# Fitting a nanobody to a four-helix bundle

A helical surface that mixes greasy and charged side chains poses a chemical problem: a binder must cover the nonpolar parts without stranding charges away from water. The target here is a four-helix bundle protein from Bacteroidota, and the binder is a nanobody. All structures and binding outcomes below are predicted by computation, and none is measured.

Target sequence: MSCIFYTSQIKRAADSVVLNIAEGSTGQTKPVFKQFLGYSLRSAIEVVSCLFIAKKRDYLKQDQFSQLYSDYEILVKMITTLRNSLN

Starting nanobody: QVQLVESGGGLVQAGGSLRLSCAASGFTFSNYIMAWFRRAPGKEREFVAAIIWANGNAFYTDSVKGRFTISRDHAKNTVSLQMNSLRPEDTAVYYCAALGVEDTGGLSGLRIYWGQGTRVTVSA

Structure prediction before any mutation:
Amino acid sequence: MSCIFYTSQIKRAADSVVLNIAEGSTGQTKPVFKQFLGYSLRSAIEVVSCLFIAKKRDYLKQDQFSQLYSDYEILVKMITTLRNSLN
Amino acid sequence: QVQLVESGGGLVQAGGSLRLSCAASGFTFSNYIMAWFRRAPGKEREFVAAIIWANGNAFYTDSVKGRFTISRDHAKNTVSLQMNSLRPEDTAVYYCAALGVEDTGGLSGLRIYWGQGTRVTVSA
């Protein structure tokens, strides 16, 4: 499994987190925004899953893993909070 | 490089107001979200407010809704947080964050960019 594959997959998922939030916010109803926040949440979980795989395969140093994991845990909590506020 | 610098924190009495500012430099993001997070003593960092840079749409955690307003200034490349009707539970270090799509090599380009924080203390 090449480092390029994990980097590309993780980057694509990370881009999707932000782009789904932005798209859902534009001219959308609450149910549609909530749906896009769901897509964003799944993308954030994908980033976390890939971080574990990359760490296990030695593509990430421990400090890089810890920093990224902490960032995305915070991001997941933010998305969940926003999504729950839109009932 | 992206650099975020917060200012405007301080000591204020309950019911008072403060305006936080975050100056951003090195922005190359085409689609990014600017946000404020806060960390109260002994607690985890929590979301406060966010704004979509491109369209200006803003979001708030429930506890600050109606009291805080996030805004952006394209010309000054800044994000502000107007905090009104402050309460002692709003006491925290407030961090500016940039959540963006960045075209950099490797996994380091996935980072959320954080400022150093600015302290807000609300006295009873």
């Amino acid at each position: 499994m090449s480092c390029i594959f994990y980097t590309s997959q993780i980057k694509r998922a990370a881009d999707s987190v932000v782009l789904n939030i932005a798209e859902g916010s534009t001219g959308q109803t609450k149910p549609v925004f909530k749906q896009f926040l769901g897509y964003s949440l799944r993308s954030a979980i994908e980033v976390v899953s890939c971080l574990f795989i990359a760490k296990k395969r030695d593509y990430l140093k421990q400090d890089q893993f810890s920093q990224l994991y902490s960032d995305y845990e915070i991001l997941v909590k933010m998305i969940t909070t926003l999504r729950n506020s839109l009932n | 490089q992206v650099q975020l610098v917060e200012s405007g924190g301080g000591l204020v009495q309950a019911g008072g107001s403060l305006r936080l500012s975050c100056a951003a430099s090195g922005f190359t993001f085409s689609n990014y979200i600017m946000a404020w997070f806060r960390r109260a003593p002994g607690k985890e960092r929590e979301f406060v407010a966010a704004i979509i840079w491109a369209n200006g749409n803003a979001f708030y955690t429930d506890s600050v809704k109606g009291r805080f307003t996030i805004s952006r200034d394209h010309a000054k490349n800044t994000v502000s947080l107007q905090m009104n009707s402050l309460r002692p539970e709003d006491t925290a270090v407030y961090y500016c964050a940039a959540l963006g799509v960045e075209d950099t090599g490797g996994l380091s380009g996935l980072r959320i960019y954080w400022g150093q924080g600015t302290r807000v203390t609300v006295s009873a």

Numbering runs sequentially along each chain, not by an antibody scheme. Each variant is made from the best design so far and compared with it.

## CDR3 and CDR1 side chains

Problem: What does L107I, which moves a side-chain branch in the binder's CDR3, do to predicted binding?

Solution: Predicted binding is greatly reduced. L107 grazes target T7, L60 and L68, whereas isoleucine settles against L60. Other contacts shift, and binder N55 loses its hydrogen bond to target S25. Since both side chains are similarly greasy, shape probably matters here.

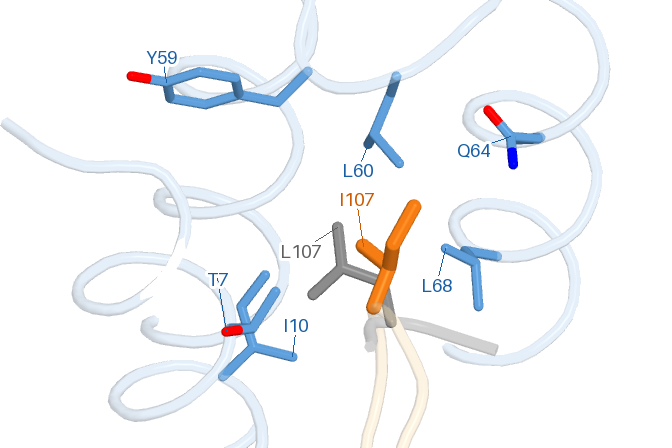
L107I near target T7, I10, L60 and L68, with the old side chain gray, the new one orange and target residues blue. The close-ups each come from a single predicted structure, whose polar contacts are dashed; the discussion ignores those that don't recur across predictions.

Problem: How does the CDR3 substitution I112D fare?

Solution: It is predicted to be strongly deleterious. I112 rests against target D71 and hydrogen-bonds to it through the backbone, while the variant has no reliably modelled position on the target. Repulsion between neighboring carboxylates is a plausible cause.

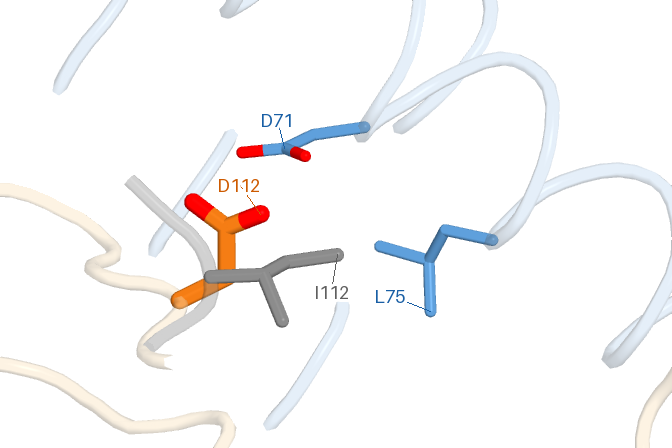
I112D laid onto the earlier design's pose, with target D71 and L75.

Problem: D103E lengthens an acidic CDR3 side chain by one carbon. What follows?

Solution: Predicted binding is sharply reduced. D103 has no lasting contact with the target, and the variant cannot be placed with confidence. The contacts do not explain this result.

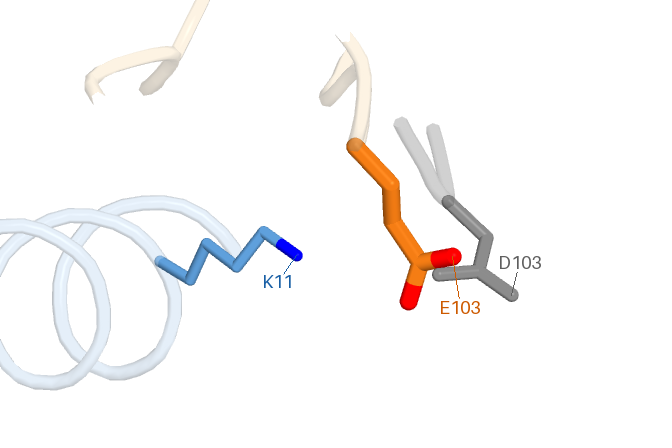
D103E with target K11.

Problem: What happens when L107H puts an imidazole ring into CDR3?

Solution: The substitution is predicted to be highly deleterious. Leucine's light contacts with target T7, L60 and L68 give way to an uncertain complex. A flat, polar ring may suit this largely aliphatic patch poorly.

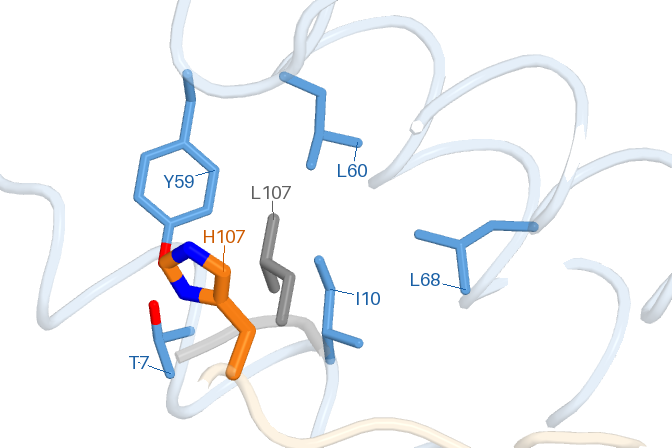
L107H among target T7, I10, Y59, L60 and L68.

Problem: In CDR1, what is the effect of I33E?

Solution: Predicted binding is greatly reduced. I33 lies against target V18 and I21, but with glutamate no dependable binding arrangement emerges. Those nonpolar residues probably cannot repay the cost of stripping water from a charge.

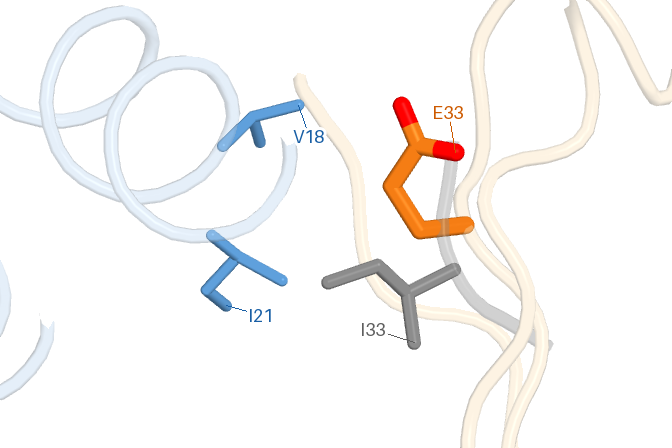
I33E beside target V18 and I21.

Problem: R111L removes a positive charge from CDR3. How does this variant compare?

Solution: Predicted binding is essentially unchanged. R111 only brushes target Q67, L68 and D71, whereas leucine sits against A14 and Y72. However, two backbone hydrogen bonds disappear, from binder L110 to target Y72 and from binder I112 to target D71. Gains and losses may cancel, and arginine is retained.

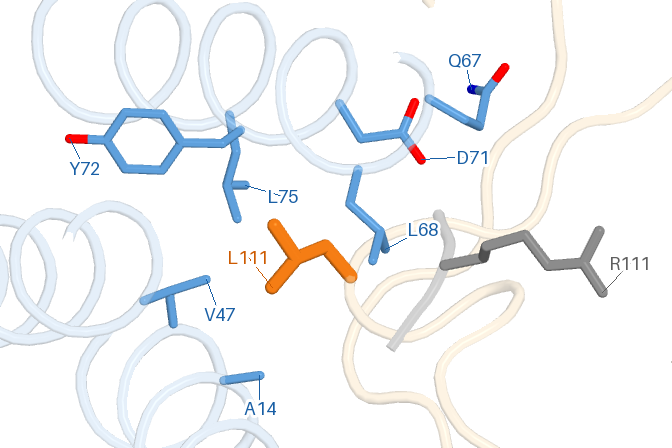
R111L with target A14, Q67, L68, D71 and Y72.

Problem: What comes of placing an aromatic ring in CDR3 with I112F?

Solution: The change is predicted to be strongly deleterious. Phenylalanine reaches target I74 and L75 as well as D71, but the backbone hydrogen bond to D71 is lost, and binder N31 leaves target L19. The ring may displace the backbone, so touching more residues need not mean fitting better.

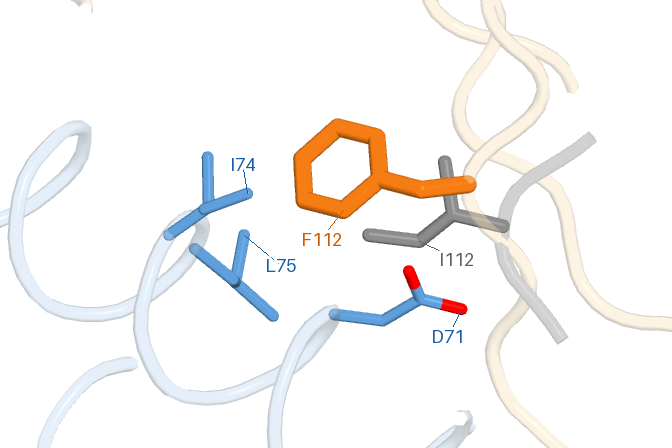
I112F beside target D71, I74 and L75.

Problem: How does L99M, near the start of CDR3, affect the design?

Solution: Predicted binding is much reduced. Leucine contacts target L75, while methionine contacts M78 instead. Binder N31 and I33 also lose target L19 and V18, respectively, suggesting that the longer, unbranched chain alters how CDR1 sits. The starting nanobody remains the best design so far.

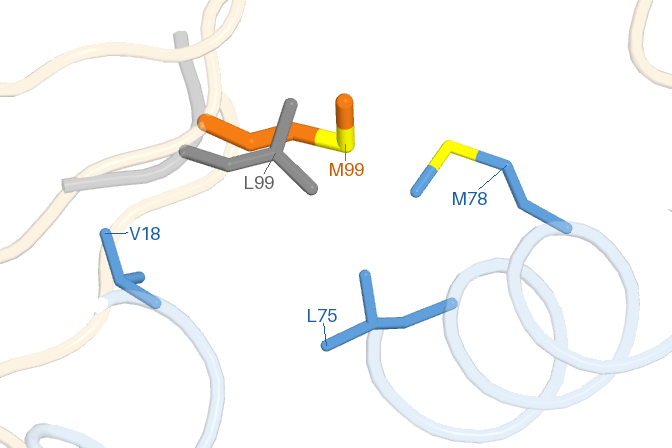
L99M with target V18, L75 and M78.

Problem: T104S removes a methyl group from CDR3. What is the result?

Solution: Predicted binding is improved, and T104S is carried forward. Threonine skims target K11, while serine makes no persistent target contact. The contacts offer no clear explanation, though removing a branch near the backbone may let the loop settle more comfortably.

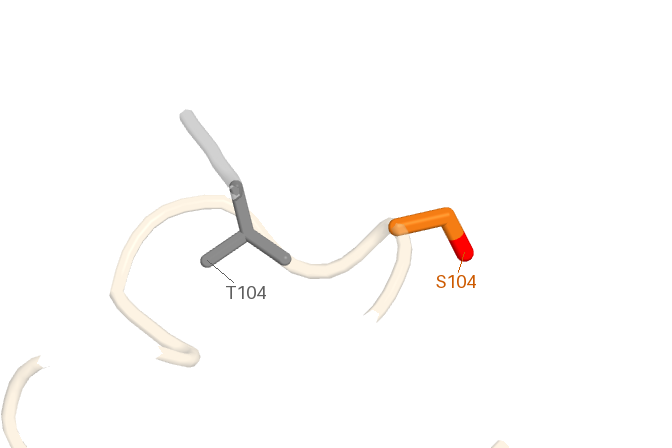
T104S, with the old binder laid onto the new pose and no target residue close enough to draw.

Problem: With S104 in place, what does the polar CDR3 substitution L110Q do?

Solution: It is predicted to be beneficial and joins the best design so far. L110 contacts target I10 and K11 and makes a backbone hydrogen bond to Y72, whereas glutamine merely grazes Q67 and L68. Binder V101 gains target L19, binder L107 gains target Q64, and binder I52 moves from target A22 to S25, while binder N55 and N57 each lose a contact with S25. Glutamine tolerates water better than leucine, which may favor a different arrangement of the loop.

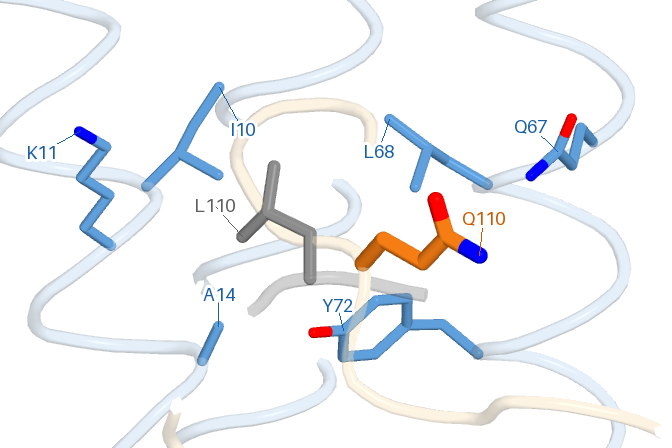
L110Q with target I10, K11, Q67, L68 and Y72.

## CDR2 and CDR3

Problem: What happens when N55R in CDR2 is paired with L107Y in CDR3?

Solution: Together they leave predicted binding greatly reduced. Binder N55 hydrogen-bonds to target T26, which arginine only leans against. Binder L107 contacts target Q64 and L68, but tyrosine keeps just Q64. Either the lost hydrogen bond or the lost nonpolar contact could be responsible, and neither substitution is kept.

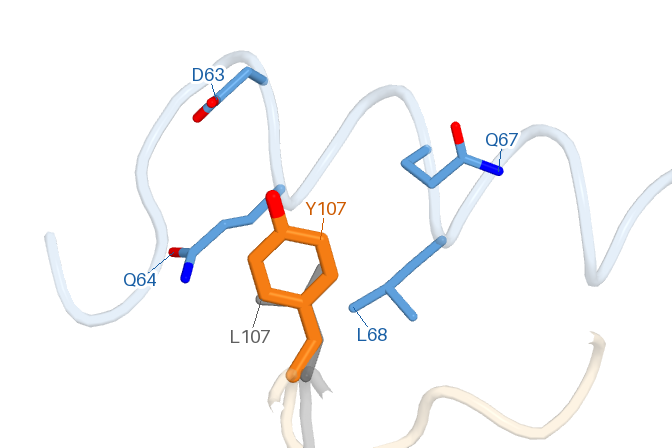
L107Y beside target D63, Q64, Q67 and L68.

Problem: How does a variant with I52P in CDR2 and D103E in CDR3 fare?

Solution: Predicted binding is improved, and both substitutions are carried forward. I52 presses against target S25, which proline touches only lightly, while position 103 has no steady contact before or after. Binder N57 now bonds to target S25 backbone to backbone. Binder I33 gains target A22 and binder F59 gains target I21, although binder V101 loses target D15 and L19.

Proline may hold CDR2 in a helpful shape, but no variant isolates it. D103E alone is predicted to be strongly deleterious in the starting design, so its effect seems to depend on the surrounding sequence or to be outweighed here.

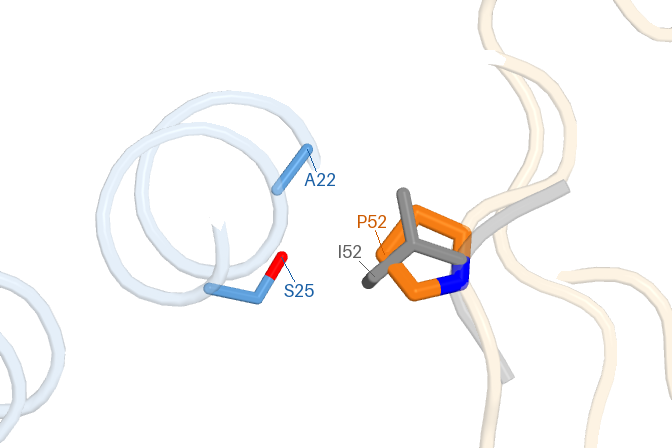
I52P near target A22 and S25.

Problem: What do G109E and R111Y, both in CDR3, do together?

Solution: The pair is predicted to be severely deleterious. In the best design so far, G109 makes a backbone hydrogen bond to target Y72. Binder R111 now forms a salt bridge with target D15, hydrogen-bonds to the K11 backbone and lies along A14 and V18. The variant yields no trustworthy complex. Tyrosine cannot replace the salt bridge, and glutamate may strain a turn suited to glycine, but their effects cannot be separated. The neutral prediction for R111L comes from a background in which arginine is only loosely engaged.

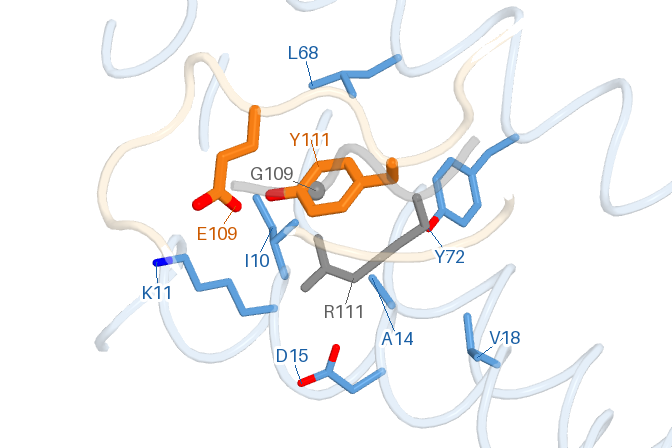
R111Y and G109E with target K11, A14, D15, V18 and Y72.

## CDR1 and its neighboring loops

Problem: What is the effect of enlarging a CDR1 side chain with I33W?

Solution: Predicted binding is greatly reduced. Isoleucine contacts target I21 and A22, while tryptophan spreads over I21, S25, F33 and L82. Binder F59 loses target I21 and M78, and binder N57 loses its backbone bond to S25. The indole probably crowds a surface that F59 already covers.

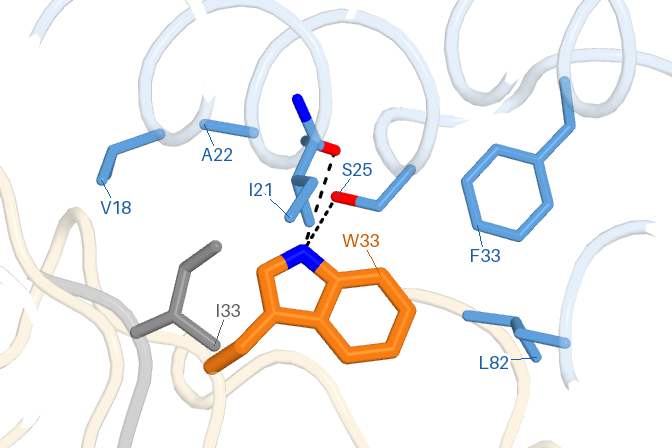
I33W among target I21, A22, S25, F33 and L82.

Problem: What results when I33W is combined with G56S in CDR2?

Solution: This variant is also predicted to be strongly deleterious. Position 33 trades target A22 for S25 while keeping I21, and serine gives up glycine's faint contacts with target S25 and T26. Binder W53 picks up target A22, but binder N57 again loses its backbone bond and binder F59 its contact with target I21. Given the result for I33W alone, tryptophan is the likely cause.

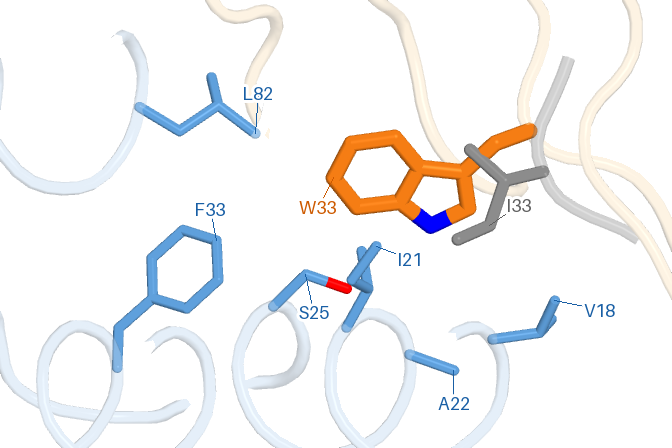
I33W with target V18, I21, A22 and S25.

Problem: N31V in CDR1 and G100I in CDR3 both add nonpolar surface. How does the design respond?

Solution: The pair is predicted to be roughly neutral and is not kept. Position 31 has no steady contact in either form, and position 100 only skims target V18 in both. Binder Y32 gains target V18 and L19, while binder L99 loses target M78 and binder S108 loses target K11. These shifts may offset one another.

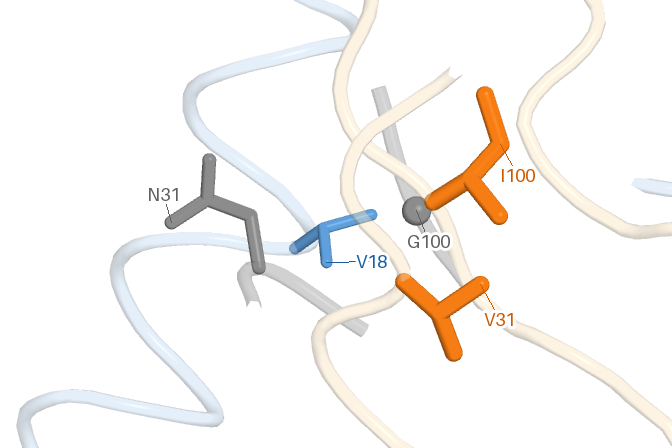
G100I and N31V with target V18.

## The whole interface

The best design overall carries I52P, D103E, T104S and L110Q. Its predicted binding is greatly improved over the start, and its interface is modelled with confidence.

Final nanobody: QVQLVESGGGLVQAGGSLRLSCAASGFTFSNYIMAWFRRAPGKEREFVAAIPWANGNAFYTDSVKGRFTISRDHAKNTVSLQMNSLRPEDTAVYYCAALGVEESGGLSGQRIYWGQGTRVTVSA

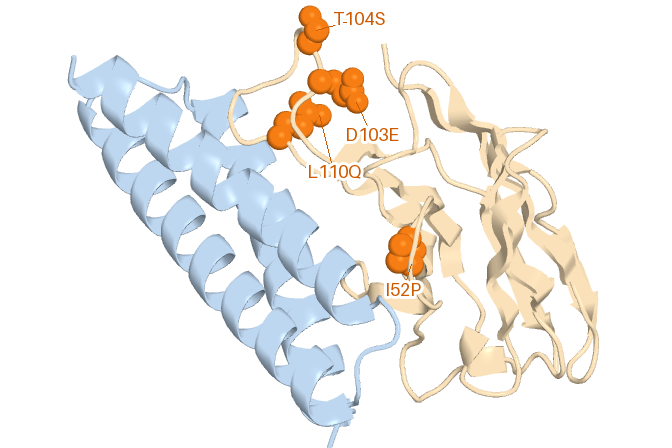
The final complex, with the target pale blue, the binder pale orange and side chains that differ from the start as orange spheres.

The predictions favor a nonpolar center, where binder F37, F47, F59 and L99 cover target I74, L75, M78 and L82, and binder I33 meets target I21 and A22. Complementary charges surround it: binder E44, E102 and R111 pair with target K77, K11 and D15, respectively. Hydrogen bonds link binder W114 to target D71, and the backbones of binder N57 and G109 to target S25 and Y72.

Among the side chains tried, the models prefer isoleucine at binder positions 33 and 112, leucine at 99 and 107, small serine at 104 and polar glutamine at 110, with proline at 52 favored in company with glutamate at 103. They disfavor acids or bulky rings at 33 and 112, reshaping the leucines at 99 and 107, and replacing G109 and an engaged R111 together. Overall, they favor side chains that fit alongside their neighbors over those that simply reach more of the target.